# Designing a minibinder for an archaeal SCP2 domain protein

The target is an SCP2 domain-containing protein from Archaea, or possibly one domain of it.

Target sequence: MSVEPMIQELIDKFNTKVDSDEKLRDELKGLSKTAFIDLGDEKYNFTLKDEHIQNFSAGEIENPDVTITSDPETFVGVMEGKIKPMKAFALRKVKIKGDISDIMSLRKLF

The starting binder has 66 residues and two helices: SRQEIAQMILLQGLAPFRTQIRKERTVKELREQGASEEKIEKAKKEFEEILRDYKRDYKALIKAYQ

Modelled complex:
């Protein structure tokens, strides 16, 4: 079964939150960043632009600003609270690539 | 390193998102079913205990980053 609906659910929750949170919108103003989620057999990308997550689609993109790499079981396990995020990180089961400033910008999505 | 702390912050922030959604959904469903306020509060407390640990760890990482 695909991980896509889980990611879409997160995107929908964020876009709803930003519509009602003026301070968050102000913090995101002017940001234009791309994210790539590489789960091996499933690959997804999206863009944070105009204070919203947009263009969520399957596949790779050229020169993503931030990449999250994981096997799908670990990704789902972390997102469902079954695997502690710091344990998954320490065991290198989830890897994150990107400039420090880009990573810190994207933290605001959560 | 600050790079690694930033990476951990992103992952730690992402992790509780499904639990937050489940809390909201569970409370809504219980109210629609006419569940007692005691049952609703018990369900809320269970989710809040899980979420409290995530929030504590996230704040610690933010503090360490700064």
């Amino acid at each position: 079964m695909s991980v896509e609906p889980m990611i879409q659910e997160l995107i929908d929750k964020f876009n709803t939150k930003v519509d009602s949170d003026e301070k968050l919108r102000d913090e995101l103003k002017g940001l234009s960043k791309t994210a790539f989620i590489d789960l091996g057999d499933e690959k997804y990308n999206f863009t944070l632009k105009d204070e919203h997550i947009q263009n969520f689609s399957a596949g790779e993109i050229e020169n993503p600003d931030v990449t999250i790499t994981s096997d799908p079981e670990t990704f789902v396990g972390v997102m469902e609270g079954k695997i502690k995020p710091m344990k998954a990180f320490a065991l290198r089961k989830v890897k994150i690539k990107g400039d420090i400033s880009d990573i810190m910008s994207l933290r605001k999505l959560f | 390193s600050r790079q690694e702390i930033a990476q951990m912050i992103l992952l730690q922030g992402l992790a509780p998102f499904r639990t937050q959604i489940r809390k909201e959904r569970t409370v809504k469903e219980l109210r629609e079913q006419g569940a007692s306020e005691e049952k609703i509060e018990k369900a809320k407390k269970e989710f809040e205990e899980i979420l409290r640990d995530y929030k504590r760890d996230y704040k610690a990482l933010i503090k360490a980053y700064q």

The target's site is largely hydrophobic, including Met79, Pro85, Phe89, Ile96 and Phe110, with charged Glu9, Lys13 and Glu80 alongside. The binder's first helix makes most of the contacts. All structures and binding effects here are computed estimates, presumably reasonable but never measured.

## Glu4Leu + Leu11Lys

Q: Is predicted binding impaired by Glu4Leu + Leu11Lys?

A: Yes, severely. Originally, binder Glu4 touches target Phe89, and binder Leu11 nestles against target Pro85, Phe89 and Val94. The variant cannot be placed reliably, plausibly because lysine brings a charge into that hydrophobic patch.

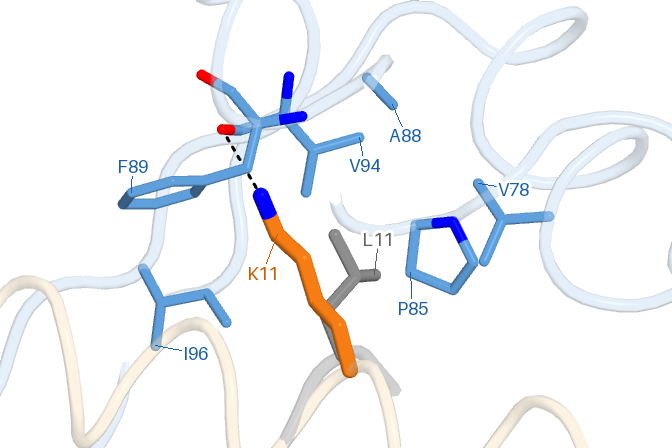
Leu11Lys beside target Pro85, Phe89 and Val94, with the old side chain gray, the new one orange and target residues blue. The close-ups each come from a single predicted structure, whose polar contacts are dashed; the text counts only contacts that most of the models share.

## Gln12Thr + Arg18Ala

Q: Would switching to Gln12Thr + Arg18Ala improve modelled binding?

A: No, it is a large setback. Binder Thr12 settles against target Pro85. Binder Ala18 still touches target Met79, but gives up arginine's contact with target Met6 and its salt bridges to Glu9 and Glu80. Neither substitution can be blamed separately.

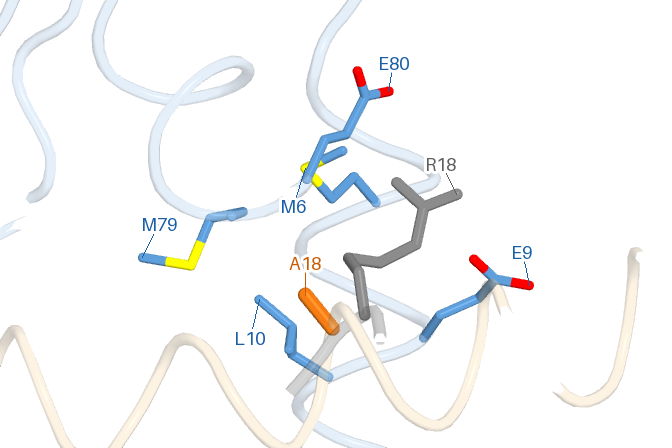
Arg18Ala near target Met6, Glu9, Met79 and Glu80.

## Leu10Gly + Phe17Val

Q: Does Leu10Gly + Phe17Val hurt or help expected binding?

A: It hurts greatly. Binder Leu10 lies among target Ile96, Ile103, Leu106, Arg107 and Phe110, which glycine hardly reaches. Binder Val17 keeps phenylalanine's partners, so the emptied pocket, perhaps with a loosened helix, seems the likelier cause.

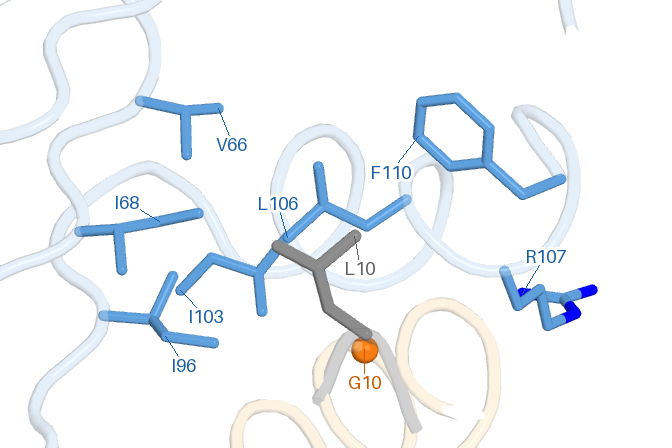
Leu10Gly among target Ile96, Ile103, Leu106 and Phe110.

## Phe17Glu + Arg18Gly

Q: Is computed binding weakened by Phe17Glu + Arg18Gly?

A: Not at all; it is enhanced, and both substitutions carry forward. Binder Glu17 keeps contact with target Leu10 and Lys13. Binder Gly18 sacrifices the salt bridges, but neighbouring Thr19 gains hydrogen bonds to the backbone of target Met79 and Gly81. Removing arginine's bulk may let the backbones approach.

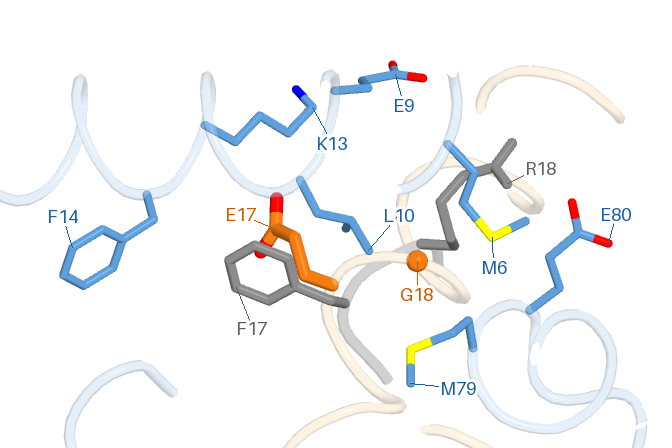
Phe17Glu + Arg18Gly near target Leu10, Lys13, Met79 and Glu80.

## Met8Gln + Ile21Lys

Q: Would Met8Gln + Ile21Lys be a predicted improvement on the best design so far?

A: No, it is a lateral change and is not kept. Binder Gln8 touches target Phe89 as methionine does. Binder Lys21 largely loses isoleucine's contacts with target Glu9 and Lys13, though a new salt bridge between binder Glu17 and target Lys13 may compensate.

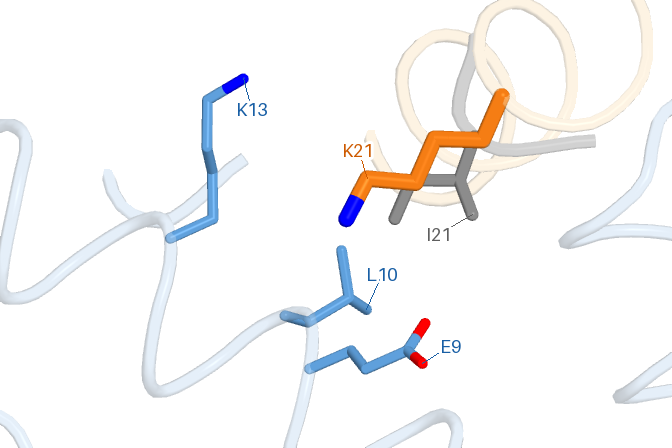
Ile21Lys beside target Glu9, Leu10 and Lys13.

## Leu14Val + Ala15Glu

Q: Does Leu14Val + Ala15Glu help or hurt modelled binding?

A: It hurts badly, leaving no trustworthy bound arrangement. Beforehand, binder Leu14 meets target Met79 and Phe110, and binder Ala15 meets target Val78. A shorter side chain, a charge against this oily surface, or both could be responsible.

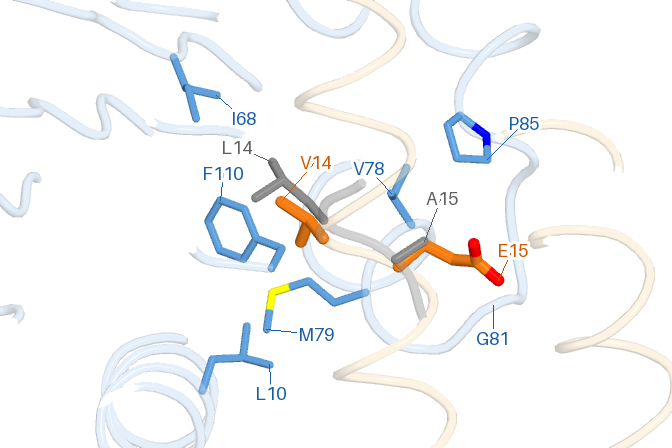
Leu14Val + Ala15Glu near target Val78, Met79 and Phe110.

## Leu11Ile + Gly18Phe

Q: Is binding expected to suffer with Leu11Ile + Gly18Phe?

A: Yes, it suffers. Binder Ile11 trades target Phe89 for Ile96. Binder Phe18 reaches target Met6, Leu10 and Met79, but the backbone-to-backbone hydrogen bond between binder Thr19 and target Met79 disappears. The ring may hold the chains apart.

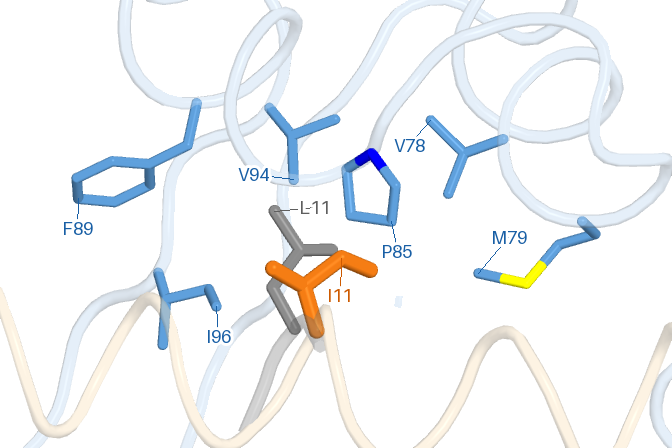
Leu11Ile among target Pro85, Phe89, Val94 and Ile96.

## Leu14Ile + Gly18Ser

Q: Would adopting Leu14Ile + Gly18Ser improve predicted binding?

A: No, it is a major setback. Binder Ile14 retains target Met79 and Phe110, and binder Ser18 adds a hydrogen bond to target Met79's backbone. Binder Ile9 loses target Met104, but the contacts do not explain so large a drop.

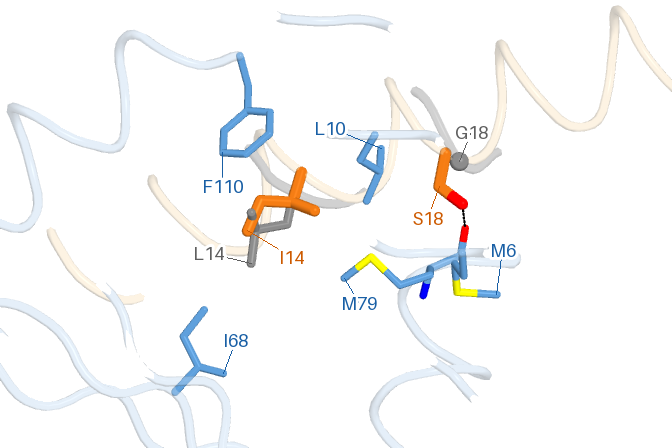
Leu14Ile + Gly18Ser near target Leu10, Met79 and Phe110.

## Glu17Trp + Ile21Gln

Q: Does Glu17Trp + Ile21Gln hurt or help computed binding?

A: It hurts. Binder Trp17 leaves target Lys13 and lies against target Leu10, Phe14 and Phe110, while binder Gln21 adds a hydrogen bond to target Glu9. These contacts look favorable, so the cause is unclear.

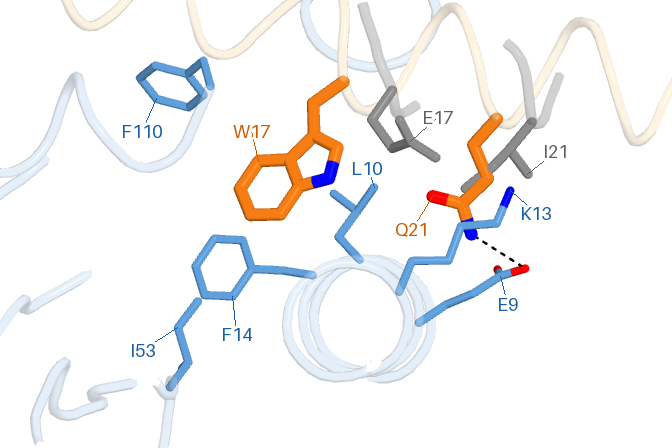
Glu17Trp + Ile21Gln beside target Glu9, Leu10, Phe14 and Phe110.

## Glu4Arg + Gln7Phe + Arg22Ser + Tyr58Phe

Q: Is modelled binding impaired by Glu4Arg + Gln7Phe + Arg22Ser + Tyr58Phe?

A: Yes, impaired. Binder positions 4 and 58 keep their partners. Binder Phe7 gains target Ile103 but cannot make glutamine's hydrogen bond to target Ile96's backbone, and binder Ser22 loses arginine's bond to target Glu80's backbone. No single loss is established as the cause.

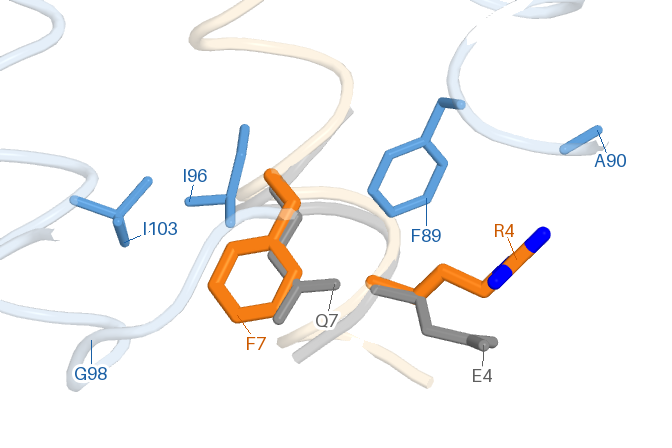
Glu4Arg + Gln7Phe near target Phe89, Ile96 and Ile103.

## Gln3Gly + Leu11Arg + Leu14Met + Gly18Ser

Q: Would moving to Gln3Gly + Leu11Arg + Leu14Met + Gly18Ser improve expected binding?

A: No, it is a severe setback, with no dependable complex. Glycine removes the binder side chain that bonds to target Gly98's backbone, and two interface leucines are replaced. As with lysine, a charge at binder position 11 is a likely contributor.

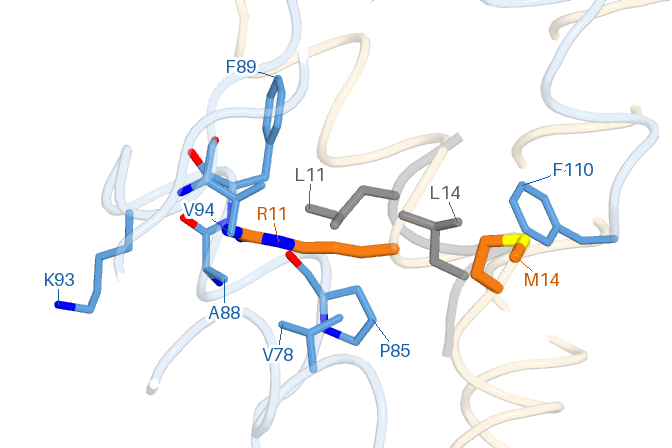
Leu11Arg + Leu14Met, laid onto the earlier design's pose, near target Pro85, Phe89 and Phe110.

## Leu11Phe + Thr19Val

Q: Does Leu11Phe + Thr19Val hurt or help predicted binding?

A: It helps, and both substitutions are kept. Binder Phe11 retains leucine's partners and adds target Phe75, Val78 and Met79, suggesting that the ring fills this hydrophobic pocket more fully. Binder Val19 loses target Gly81 but preserves the backbone-to-backbone bond with target Met79, which needs no polar side chain.

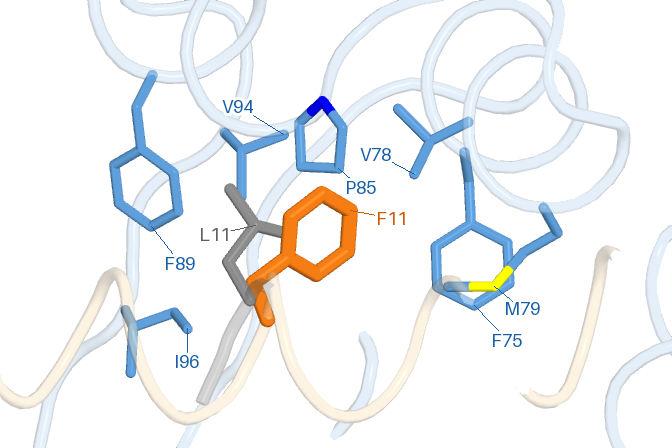
Leu11Phe among target Phe75, Val78, Met79 and Phe89.

## Gln12Thr + Gly18Ala + Gln20Glu + Ile21Val

Q: Is computed binding weakened by Gln12Thr + Gly18Ala + Gln20Glu + Ile21Val?

A: Yes, weakened. Contacts at binder positions 12 and 20 hardly change, while the shorter Val21 loses target Leu10 and Lys13. Binder Ala18 presses on target Leu10 and Met79, and binder Val19's backbone bond vanishes, again suggesting that position 18 has little room.

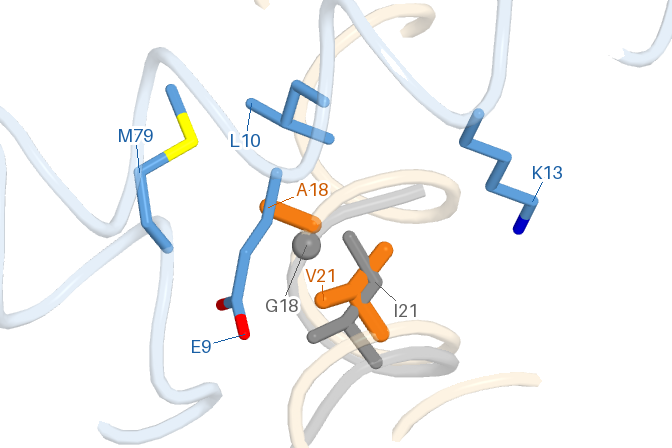
Gly18Ala + Ile21Val beside target Glu9, Leu10, Lys13 and Met79.

## Gln12Thr + Pro16Ile + Glu17His + Arg22His

Q: Would Gln12Thr + Pro16Ile + Glu17His + Arg22His be a predicted improvement on the best design so far?

A: Yes, an improvement, and all four carry forward. Binder Thr12 and His22 maintain contact with target Pro85 and Glu80, respectively. Binder His17 keeps target Phe110, while the salt bridge to target Lys13 passes to binder Glu24. Binder position 16 has no lasting contact either way, but removing proline may steady the helix.

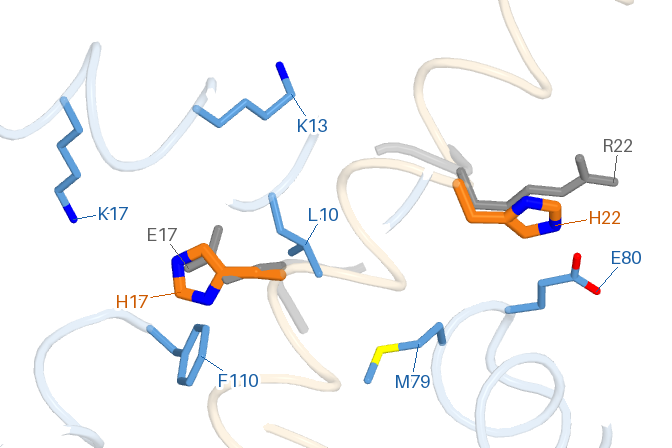
Glu17His + Arg22His near target Lys13, Glu80 and Phe110.

## Asp53Ser + Ile62Leu

Q: Does Asp53Ser + Ile62Leu help or hurt modelled binding?

A: Neither, so the variant is set aside. On the binder's second helix, Ser53 newly grazes target Lys84, and position 62 only brushes target Arg107 before and after. Both are probably too peripheral to matter much.

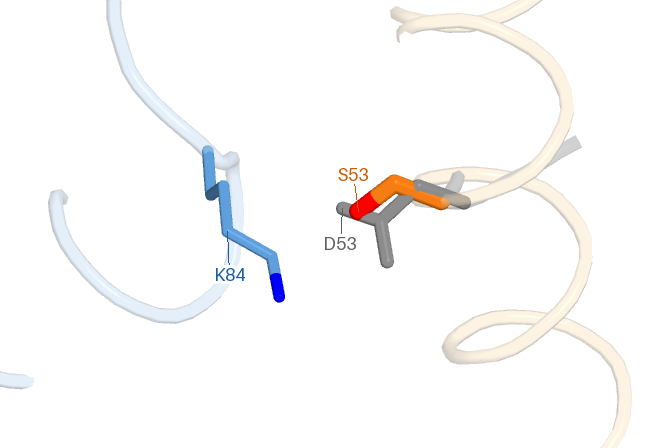
Asp53Ser beside target Lys84.

## Gln7Pro + Met8Ile + Arg25Phe + Asp57Val

Q: Is expected binding impaired by Gln7Pro + Met8Ile + Arg25Phe + Asp57Val?

A: No, it is preserved, though the variant is not adopted. In the binder, Pro7 drops the hydrogen bond to target Ile96, Ile8 loses target Met86 while Val57 retains it, and Phe25 forfeits the salt bridge to target Glu9. New contacts from binder Tyr58 to target Arg107 and Phe110 may offset this.

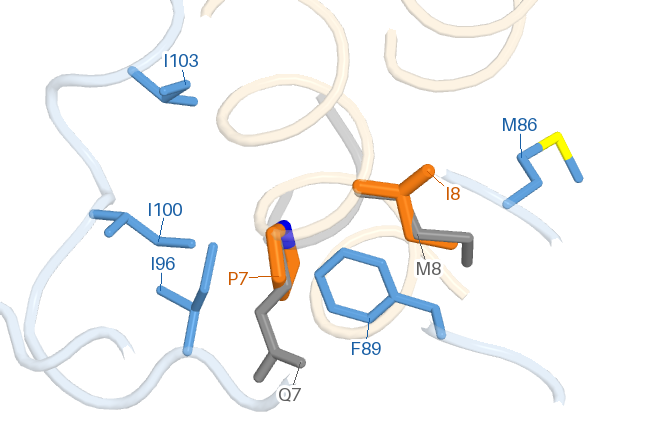
Gln7Pro + Met8Ile near target Met86, Phe89 and Ile96.

## Gln7Glu + Glu24Phe

Q: Would switching to Gln7Glu + Glu24Phe improve computed binding?

A: No, it is a sideways step and is not kept. Binder Glu7 stays against target Phe89 and Ile96 without the hydrogen bond. Binder Phe24 sheds both an attraction to target Lys13 and a repulsion from target Glu9, which may cancel.

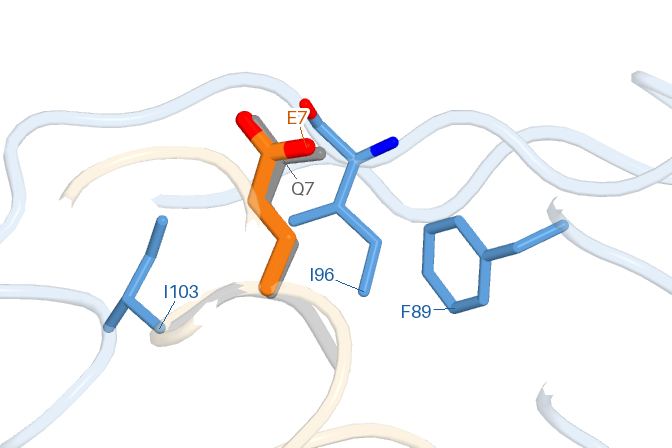
Gln7Glu beside target Phe89, Ile96 and Ile103.

## The resulting design

The overall best design carries Leu11Phe + Gln12Thr + Pro16Ile + Phe17His + Arg18Gly + Thr19Val + Arg22His. It is predicted to bind far better than the start, with a confidently modelled interface.

Final sequence: SRQEIAQMILFTGLAIHGVQIHKERTVKELREQGASEEKIEKAKKEFEEILRDYKRDYKALIKAYQ

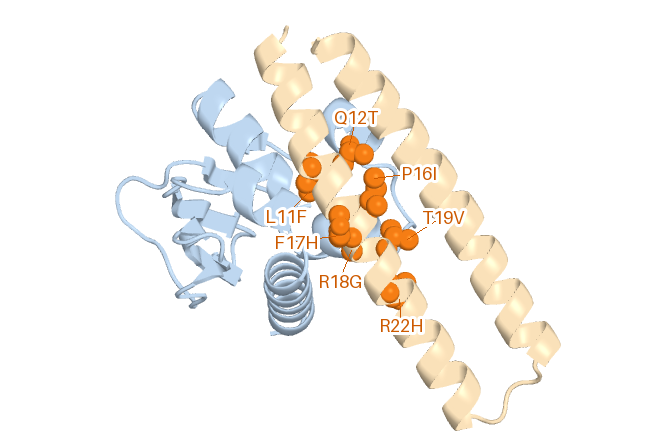
The final complex, with the target pale blue, the binder pale orange and side chains that differ from the start as orange spheres.

## What this target wants

The predictions favor a hydrophobic stripe on the binder's first helix: leucine at 10 against target Ile96, Ile103 and Leu106; phenylalanine at 11 against target Phe75, Val78 and Phe89; and leucine at 14 against target Met79 and Phe110. They also favor glycine at binder position 18, beside the backbone bond from position 19 to target Met79, and isoleucine at 21 against target Glu9, Leu10 and Lys13. The polar bonds from binder positions 7, 24 and 25 appear dispensable.

Because substitutions always come in groups, these preferences are inferences. Within the binder, the predictions argue against a positive charge at 11, glycine at 10, replacing leucine at 14, or adding a side chain at 18.